# An antibody interface with DUF3791: nonpolar contact beside positive charge

A surface that mixes nonpolar side chains with arginines poses a chemical problem. Covering the nonpolar groups releases water and is usually favorable, but covering a charge is costly unless a polar partner replaces the water it loses. An antibody Fv faces such a surface here, on a DUF3791 domain-containing protein from Bacillota.

Target sequence: MLSVRSVGKKCRKNGEESDERTEKKISFTVACVNEFARRHNIGIQESFRYLFRFKGIDFIKENYEVEHTLDFETIVEDFGILCRKNGGIL

Starting Fv: VH: QVQLVQSGAEVKKPGASVKVSCKASGYTFLNYAINWMRQAPGQGLEWMGWIYPSKGYTTYADKFQGRVTFTLDTSISTAYMELSRLRSDDTAVYYCARQDVTTPEGLDYWGQGTLVTVSS VL: DVVMTQSPLSLPVTLGQPASISCRSSQSLLYSGGETGLHWYLQKPGQSPQLLIYLVSNRASGVPDRFSGSGSGTDFTLKISRVEAEDVGVYYCMQALQAPYTFGQGTKLEIK

Computed backbone of the complex, before any changes:
Amino acid sequence: MLSVRSVGKKCRKNGEESDERTEKKISFTVACVNEFARRHNIGIQESFRYLFRFKGIDFIKENYEVEHTLDFETIVEDFGILCRKNGGIL
Amino acid sequence: QVQLVQSGAEVKKPGASVKVSCKASGYTFLNYAINWMRQAPGQGLEWMGWIYPSKGYTTYADKFQGRVTFTLDTSISTAYMELSRLRSDDTAVYYCARQDVTTPEGLDYWGQGTLVTVSS
Amino acid sequence: DVVMTQSPLSLPVTLGQPASISCRSSQSLLYSGGETGLHWYLQKPGQSPQLLIYLVSNRASGVPDRFSGSGSGTDFTLKISRVEAEDVGVYYCMQALQAPYTFGQGTKLEIK
């Protein structure tokens, strides 16, 4: 199993993260949720609940350093694969 | 009203194939997965897999992998389950059921069932 | 595969009395985000199964409030506060946390 989790690891300790960096991670997460919603033609709340339920939000947080450098087509495909391995259908 | 209507009963010989239809109405067909289950006489329910019409994604239970195929005709909101190389222990009532793909709320609407009898 | 085990398998009940059905899973049914993927179905004689309770404790549309579900982790219970004649049938628990989706063996409720 080459999991989506092999894409990278966090490079920072929690206590060293700036307020600006945290805000960028939050903005990226919101963008991922929106783009996933758009691709699957579902509401934004449904997209968030789905990604949260099937470990997609955890994936975004754990792999921010690599995922935020990719185009959204690649990011959404990674979500699909990851979530389907965790019981999702989308 | 949401409704799933299945094709009629079938009698088959061992080694043949059967194709059961499940016509959906009352909702947006592409937005829900269709699950297939079976129930042998006097027995419990057994899940066979699902198909998601919007993407064509399928999942088959390992027991049926290689013998079962799910297909669609989206122009008439219909799902199909084909089971090949039938054996006598494939005698069962086959059900389709709808699943919301965004929430894990179970199988909210079921078809009426299709009896498939496999006899020598 | 997640194994679902129901007890009892046969449940004769006097009309108007309570009934209780147990379902146990071989592993936790907890989704990330806190929901639990355990559902109950009733199959009345000669009918297809119908959704009764979803996500442990939520009644499906049209299901009377004498039906309730509870539980957490791996242990779940369906209760009927006062059994009526229309409650006769086979009750199944099901997990839809992960494929393959799996059902309990069924509990046949009969009026004695």

The structures are computed, and every effect on binding reflects a prediction model's judgment of the interface, with nothing measured.

Antibody residues carry H: for the heavy chain or L: for the light chain and are numbered sequentially along each; target residues have no prefix. Each mutant is made from the best design so far, the incumbent, and compared with it.

In the starting model, H:Ala33, H:Trp50, H:Tyr52, H:Gln99 and H:Val101 gather around Ile89, near the target's C-terminus. The loops CDR-H3 and CDR-L1 meet at Arg53.

## The first loop of each chain

L:Tyr31His is predicted to diminish binding greatly. The tyrosine, in CDR-L1, lies against Arg53 and Phe54, whereas with histidine the model finds no reliable pose. Histidine is aromatic too, but its smaller, more polar ring may cover these side chains less well.

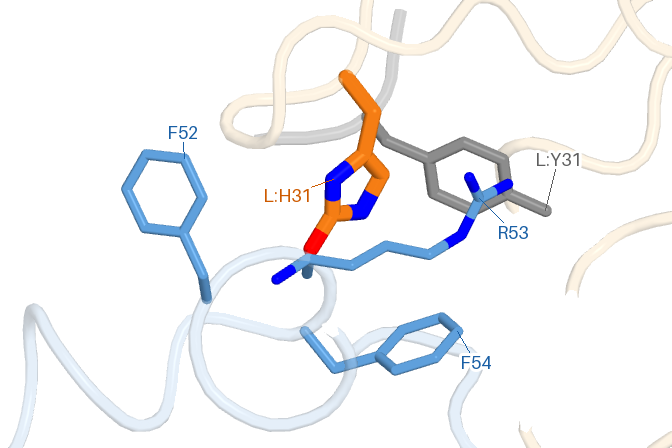
L:Tyr31His beside Phe52, Arg53 and Phe54, with the old side chain in gray, the new one in orange and target residues in blue. These views use one predicted model apiece and draw its polar contacts as dashes; the text counts only contacts that most of the models share.

The double mutant L:Tyr31Pro with L:Leu97Asn ranks worse than the incumbent. Proline removes the ring and constrains the backbone, while asparagine puts an amide where CDR-L3 grazes Asn86 and Gly87. The pose is too uncertain to show new contacts, and the loss cannot be divided between the changes.

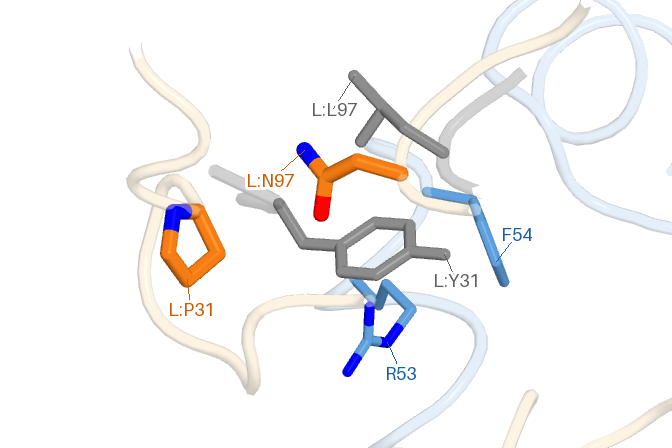
L:Tyr31Pro and L:Leu97Asn, shown with Arg53 and Phe54.

H:Leu30Thr leaves predicted affinity about the same. Neither side chain makes lasting contact with the target from this CDR-H1 position, which probably explains the indifference. Leucine stays.

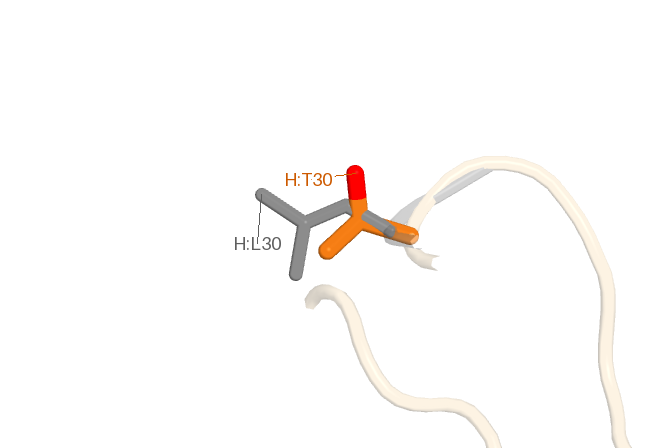
H:Leu30Thr, with no target residue near enough to draw.

L:Tyr31Gly gives a far poorer predicted binder. Glycine leaves no side chain to rest on Arg53 and Phe54, and the complex cannot be placed with confidence. Added loop flexibility may contribute, but the loss of the tyrosine ring is the feature shared with the histidine and proline mutants.

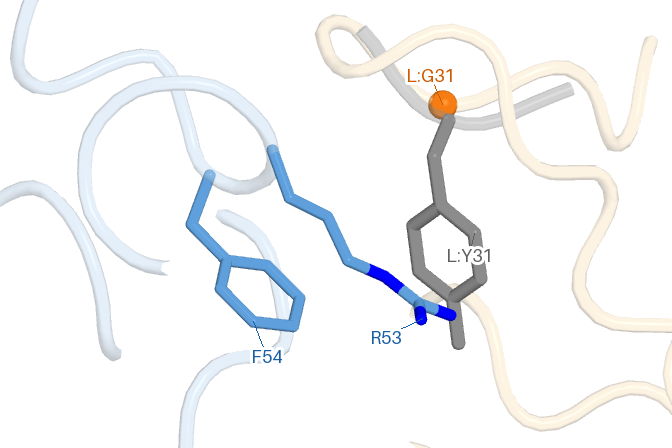
L:Tyr31Gly next to Arg53 and Phe54.

## CDR-H3 and the neighboring CDR-L3

With H:Thr103Tyr, the ranking hardly moves. Threonine only brushes Arg53, while the longer tyrosine reaches Glu46 and Arg49, and H:Pro104 gains contact with Phe54. However, H:Thr102 loses its backbone hydrogen bond to Arg53. The gains and the loss may cancel, and the starting design remains the incumbent.

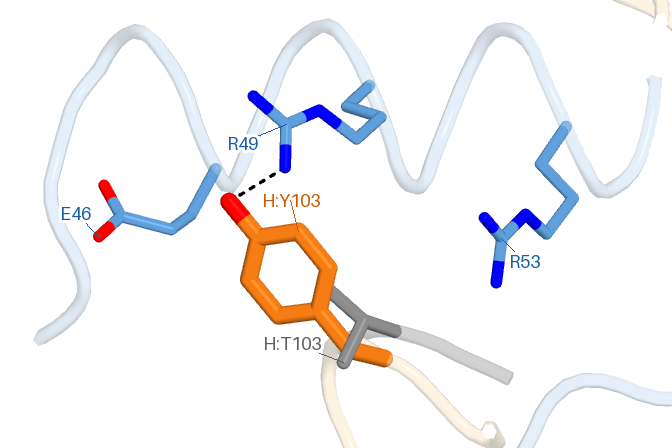
H:Thr103Tyr with Glu46, Arg49 and Arg53.

Together, H:Pro104Val and L:Leu97Phe are expected to help. Proline touches Arg53, and valine extends that contact to Phe54, although H:Thr102 leaves Ile42. In CDR-L3, phenylalanine skims Asn86 and Gly87 much as leucine does. Nonpolar packing by the valine is a plausible cause, but the pair does not isolate it. Both changes pass into the new incumbent.

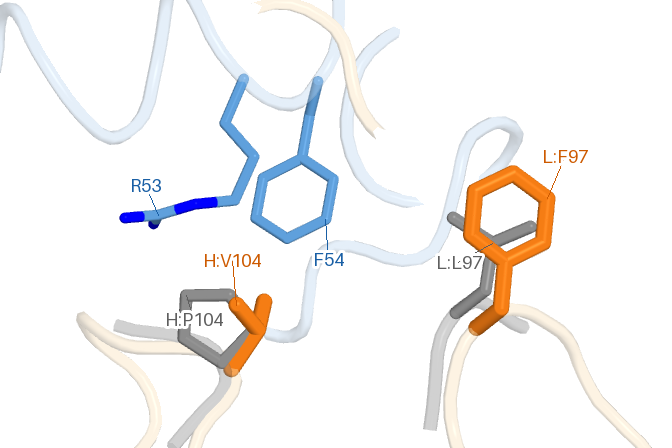
H:Pro104Val and L:Leu97Phe, shown with Arg53 and Phe54.

## CDR-H2 and the light-chain loops

Combining H:Lys55Ser with L:Tyr101Leu decreases predicted affinity sharply. Serine removes a positive CDR-H2 charge from the vicinity of Arg39, which would ordinarily be favorable. Leucine gives up the CDR-L3 tyrosine's faint contact with Ile89. Elsewhere, L:Ser32 slips off Arg53 and H:Thr102 regains Ile42. These small shifts do not explain so large a loss. The tyrosine might support the neighboring loops, but neither change is tested alone.

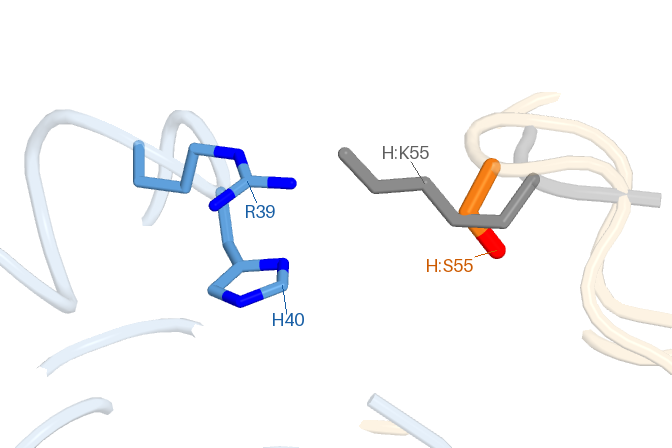
H:Lys55Ser near Arg39 and His40.

The pair H:Tyr57Arg and L:Ser32Gly is predicted to boost binding. In CDR-H2, arginine preserves the tyrosine's packing against Arg84 and adds a hydrogen bond to the Leu90 backbone, despite bringing like charges together. In CDR-L1, the serine's packing on Arg53 gives way to a hydrogen bond between the two backbones, perhaps allowed by glycine's conformational freedom.

The surrounding contacts shift as well. H:Glu105 forms a salt bridge with Arg53, and H:Thr103 takes over the backbone hydrogen bond from H:Thr102. H:Val104 reaches Ile89 as H:Ala33 and H:Gln99 lose touch with it. Better polar pairing around Arg53 may underlie the gain, though the credit belongs to the two changes jointly. Both are carried forward.

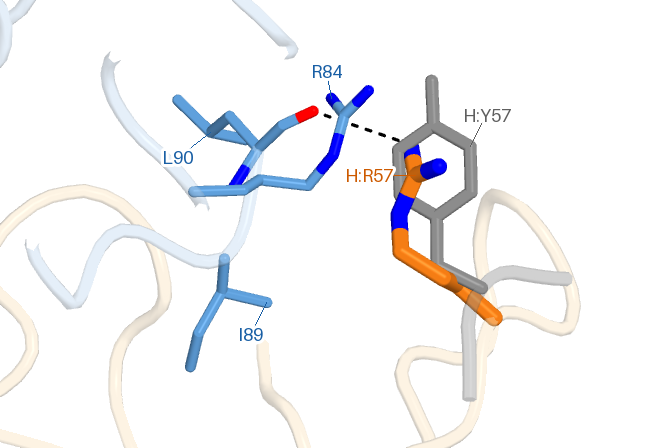
H:Tyr57Arg with Arg84, Ile89 and Leu90.

A mutant bearing L:Tyr31Lys and L:Tyr101Phe ranks far worse. Lysine replaces the ring on Arg53 and Phe54 with a flexible cation that the arginine could repel, while phenylalanine removes a hydroxyl from the residue grazing Ile89. No dependable pose emerges. The earlier results at L:Tyr31 make lysine the likelier cause, without clearing phenylalanine.

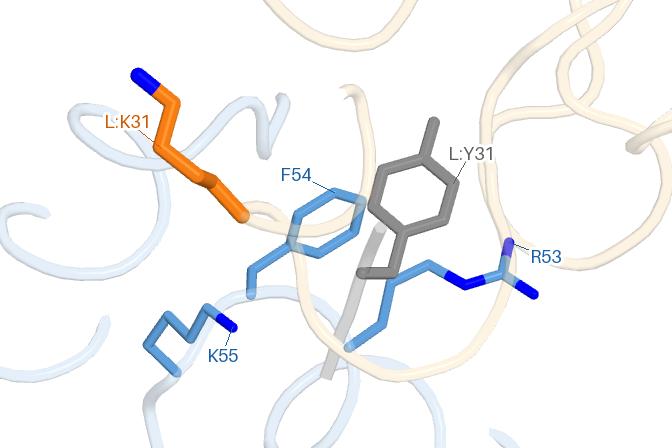
L:Tyr31Lys laid onto the earlier design's pose, with Arg53, Phe54 and Lys55.

## Around Arg53, Phe54 and Ile89

H:Val104Tyr is expected to hurt. The incumbent's valine touches Phe54 and Ile89. Tyrosine keeps both, adds Tyr50 and Arg53, and hydrogen-bonds to the Ile89 backbone. H:Thr102 also gains contact with Glu46 and a backbone hydrogen bond to Arg53. Yet the salt bridge from H:Glu105 to Arg53 disappears, suggesting that room for the ring comes at the expense of a more useful interaction.

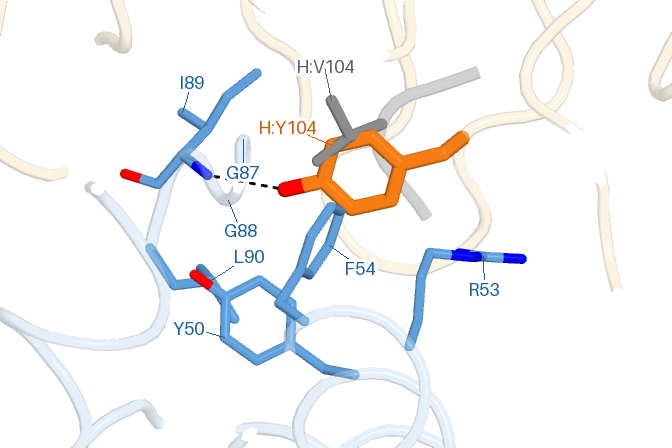
H:Val104Tyr among Tyr50, Arg53, Phe54 and the segment from Gly87 to Leu90.

H:Val104Phe also yields a poorer predicted binder. The ring adds Tyr50 and Gly88 to the valine's contacts. H:Glu105 and L:Glu35 form salt bridges with Arg49, but H:Glu105 again loses Arg53. Because phenylalanine has no hydroxyl, bulk is the likelier difficulty with both aromatic residues.

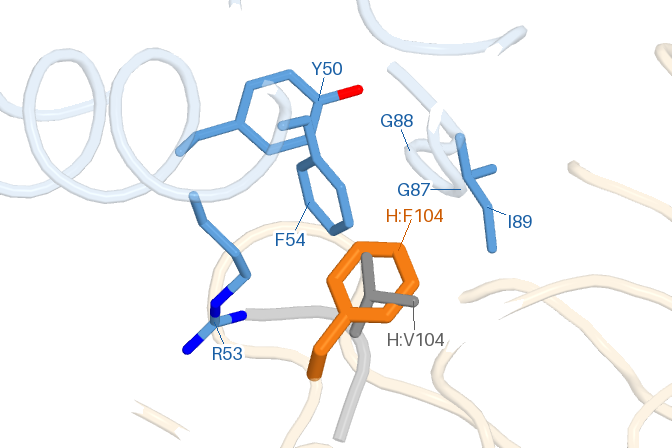
H:Val104Phe among Tyr50, Arg53, Phe54, Gly88 and Ile89.

With L:Gly33Asp, predicted affinity increases. Glycine scarcely reaches Phe52, whereas aspartate rests against Phe52 and Arg53 and forms a salt bridge with the arginine. L:Glu35 gives up its own bridge to Arg53, so one CDR-L1 carboxylate replaces another. The aspartate seems better placed, supplying both packing and charge pairing, and this mutant becomes the incumbent.

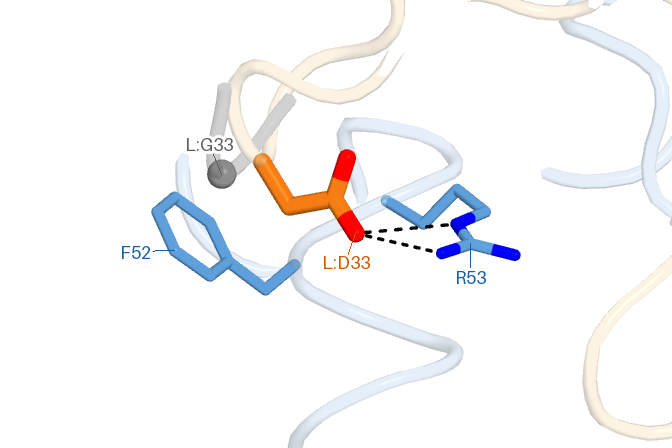
L:Gly33Asp beside Phe52 and Arg53.

H:Val104Glu is predicted to diminish binding. Glutamate retains Phe54 but loses Ile89, and although H:Thr102 picks up Ile42, the bridge from H:Glu105 to Arg53 breaks. The new carboxylate forms no salt bridge itself, so it probably pays for shedding water in a nonpolar setting with little in return.

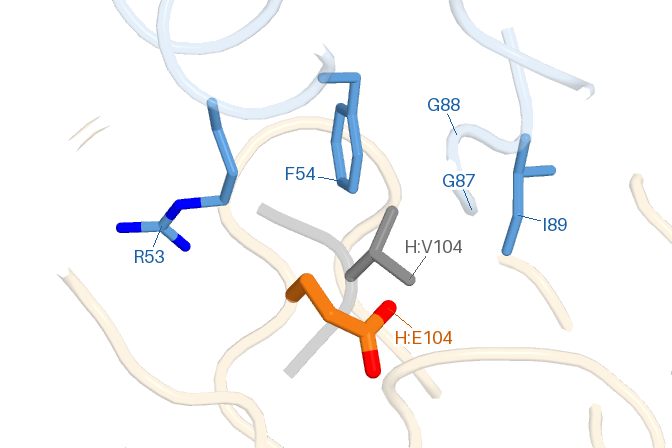
H:Val104Glu with Arg53, Phe54 and the segment from Gly87 to Ile89.

H:Tyr52Leu, paired with the reversion L:Asp33Gly, ranks far worse. The CDR-H2 tyrosine spans Ile89 and Leu90, but leucine reaches only Ile89, which also loses H:Val101. Glycine forfeits the aspartate's packing and salt bridge. L:Glu35 returns to pair with Arg53, and H:Thr102 meets Ile42 and Glu46. The reversion alone would undo only a moderate gain, so the size of the drop suggests that losing the tyrosine also matters.

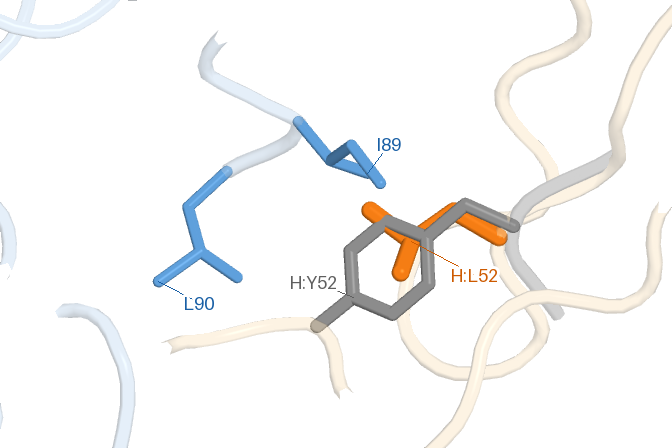
H:Tyr52Leu beside Ile89 and Leu90.

H:Val104Ala makes no appreciable difference to predicted binding. Alanine still touches Phe54 and Ile89, and H:Gln99 regains contact with Ile89. A methyl group apparently suffices here, and unlike tyrosine, phenylalanine or glutamate, it leaves H:Glu105 paired with Arg53. The incumbent keeps valine.

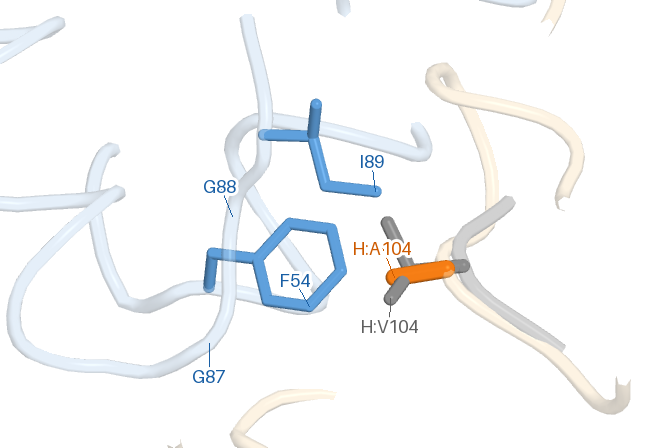
H:Val104Ala with Phe54, Gly87, Gly88 and Ile89.

## The interface as a whole

The best design overall carries H:Tyr57Arg, H:Pro104Val, L:Ser32Gly, L:Gly33Asp and L:Leu97Phe. It is a far better predicted binder than the start, and its interface is modelled with confidence.

Its sequence: VH: QVQLVQSGAEVKKPGASVKVSCKASGYTFLNYAINWMRQAPGQGLEWMGWIYPSKGRTTYADKFQGRVTFTLDTSISTAYMELSRLRSDDTAVYYCARQDVTTVEGLDYWGQGTLVTVSS VL: DVVMTQSPLSLPVTLGQPASISCRSSQSLLYGDGETGLHWYLQKPGQSPQLLIYLVSNRASGVPDRFSGSGSGTDFTLKISRVEAEDVGVYYCMQAFQAPYTFGQGTKLEIK

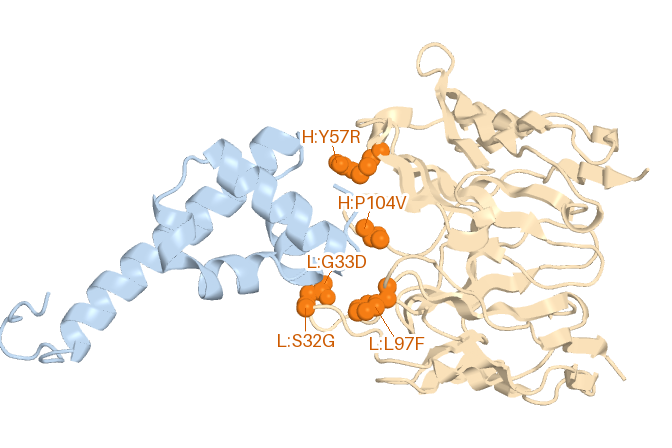
The whole final complex, with the target in pale blue, the binder in pale orange and the side chains that differ from the start as orange spheres.

The predictions favor a binder that covers the target's C-terminus with aromatic and aliphatic side chains: H:Trp50 against Ile89, and H:Tyr52 and H:Val101 against both Ile89 and Leu90. Between Phe54 and Ile89, they prefer a small nonpolar residue at H:104, either valine or alanine.

Around Arg53, they favor tyrosine at L:31, which also covers Phe54, together with carboxylates at L:33 and H:105 and a backbone hydrogen bond from H:Thr103. L:Gly32 and H:Arg57, which bond to the backbones of Arg53 and Leu90 respectively, are supported as a pair.

The predictions argue against replacing L:Tyr31 and against placing an aromatic ring or a negative charge at H:104. On the weaker evidence of double mutants, they also discourage altering H:Tyr52 or L:Tyr101. Extra contact is not expected to help when it draws H:Glu105 away from Arg53.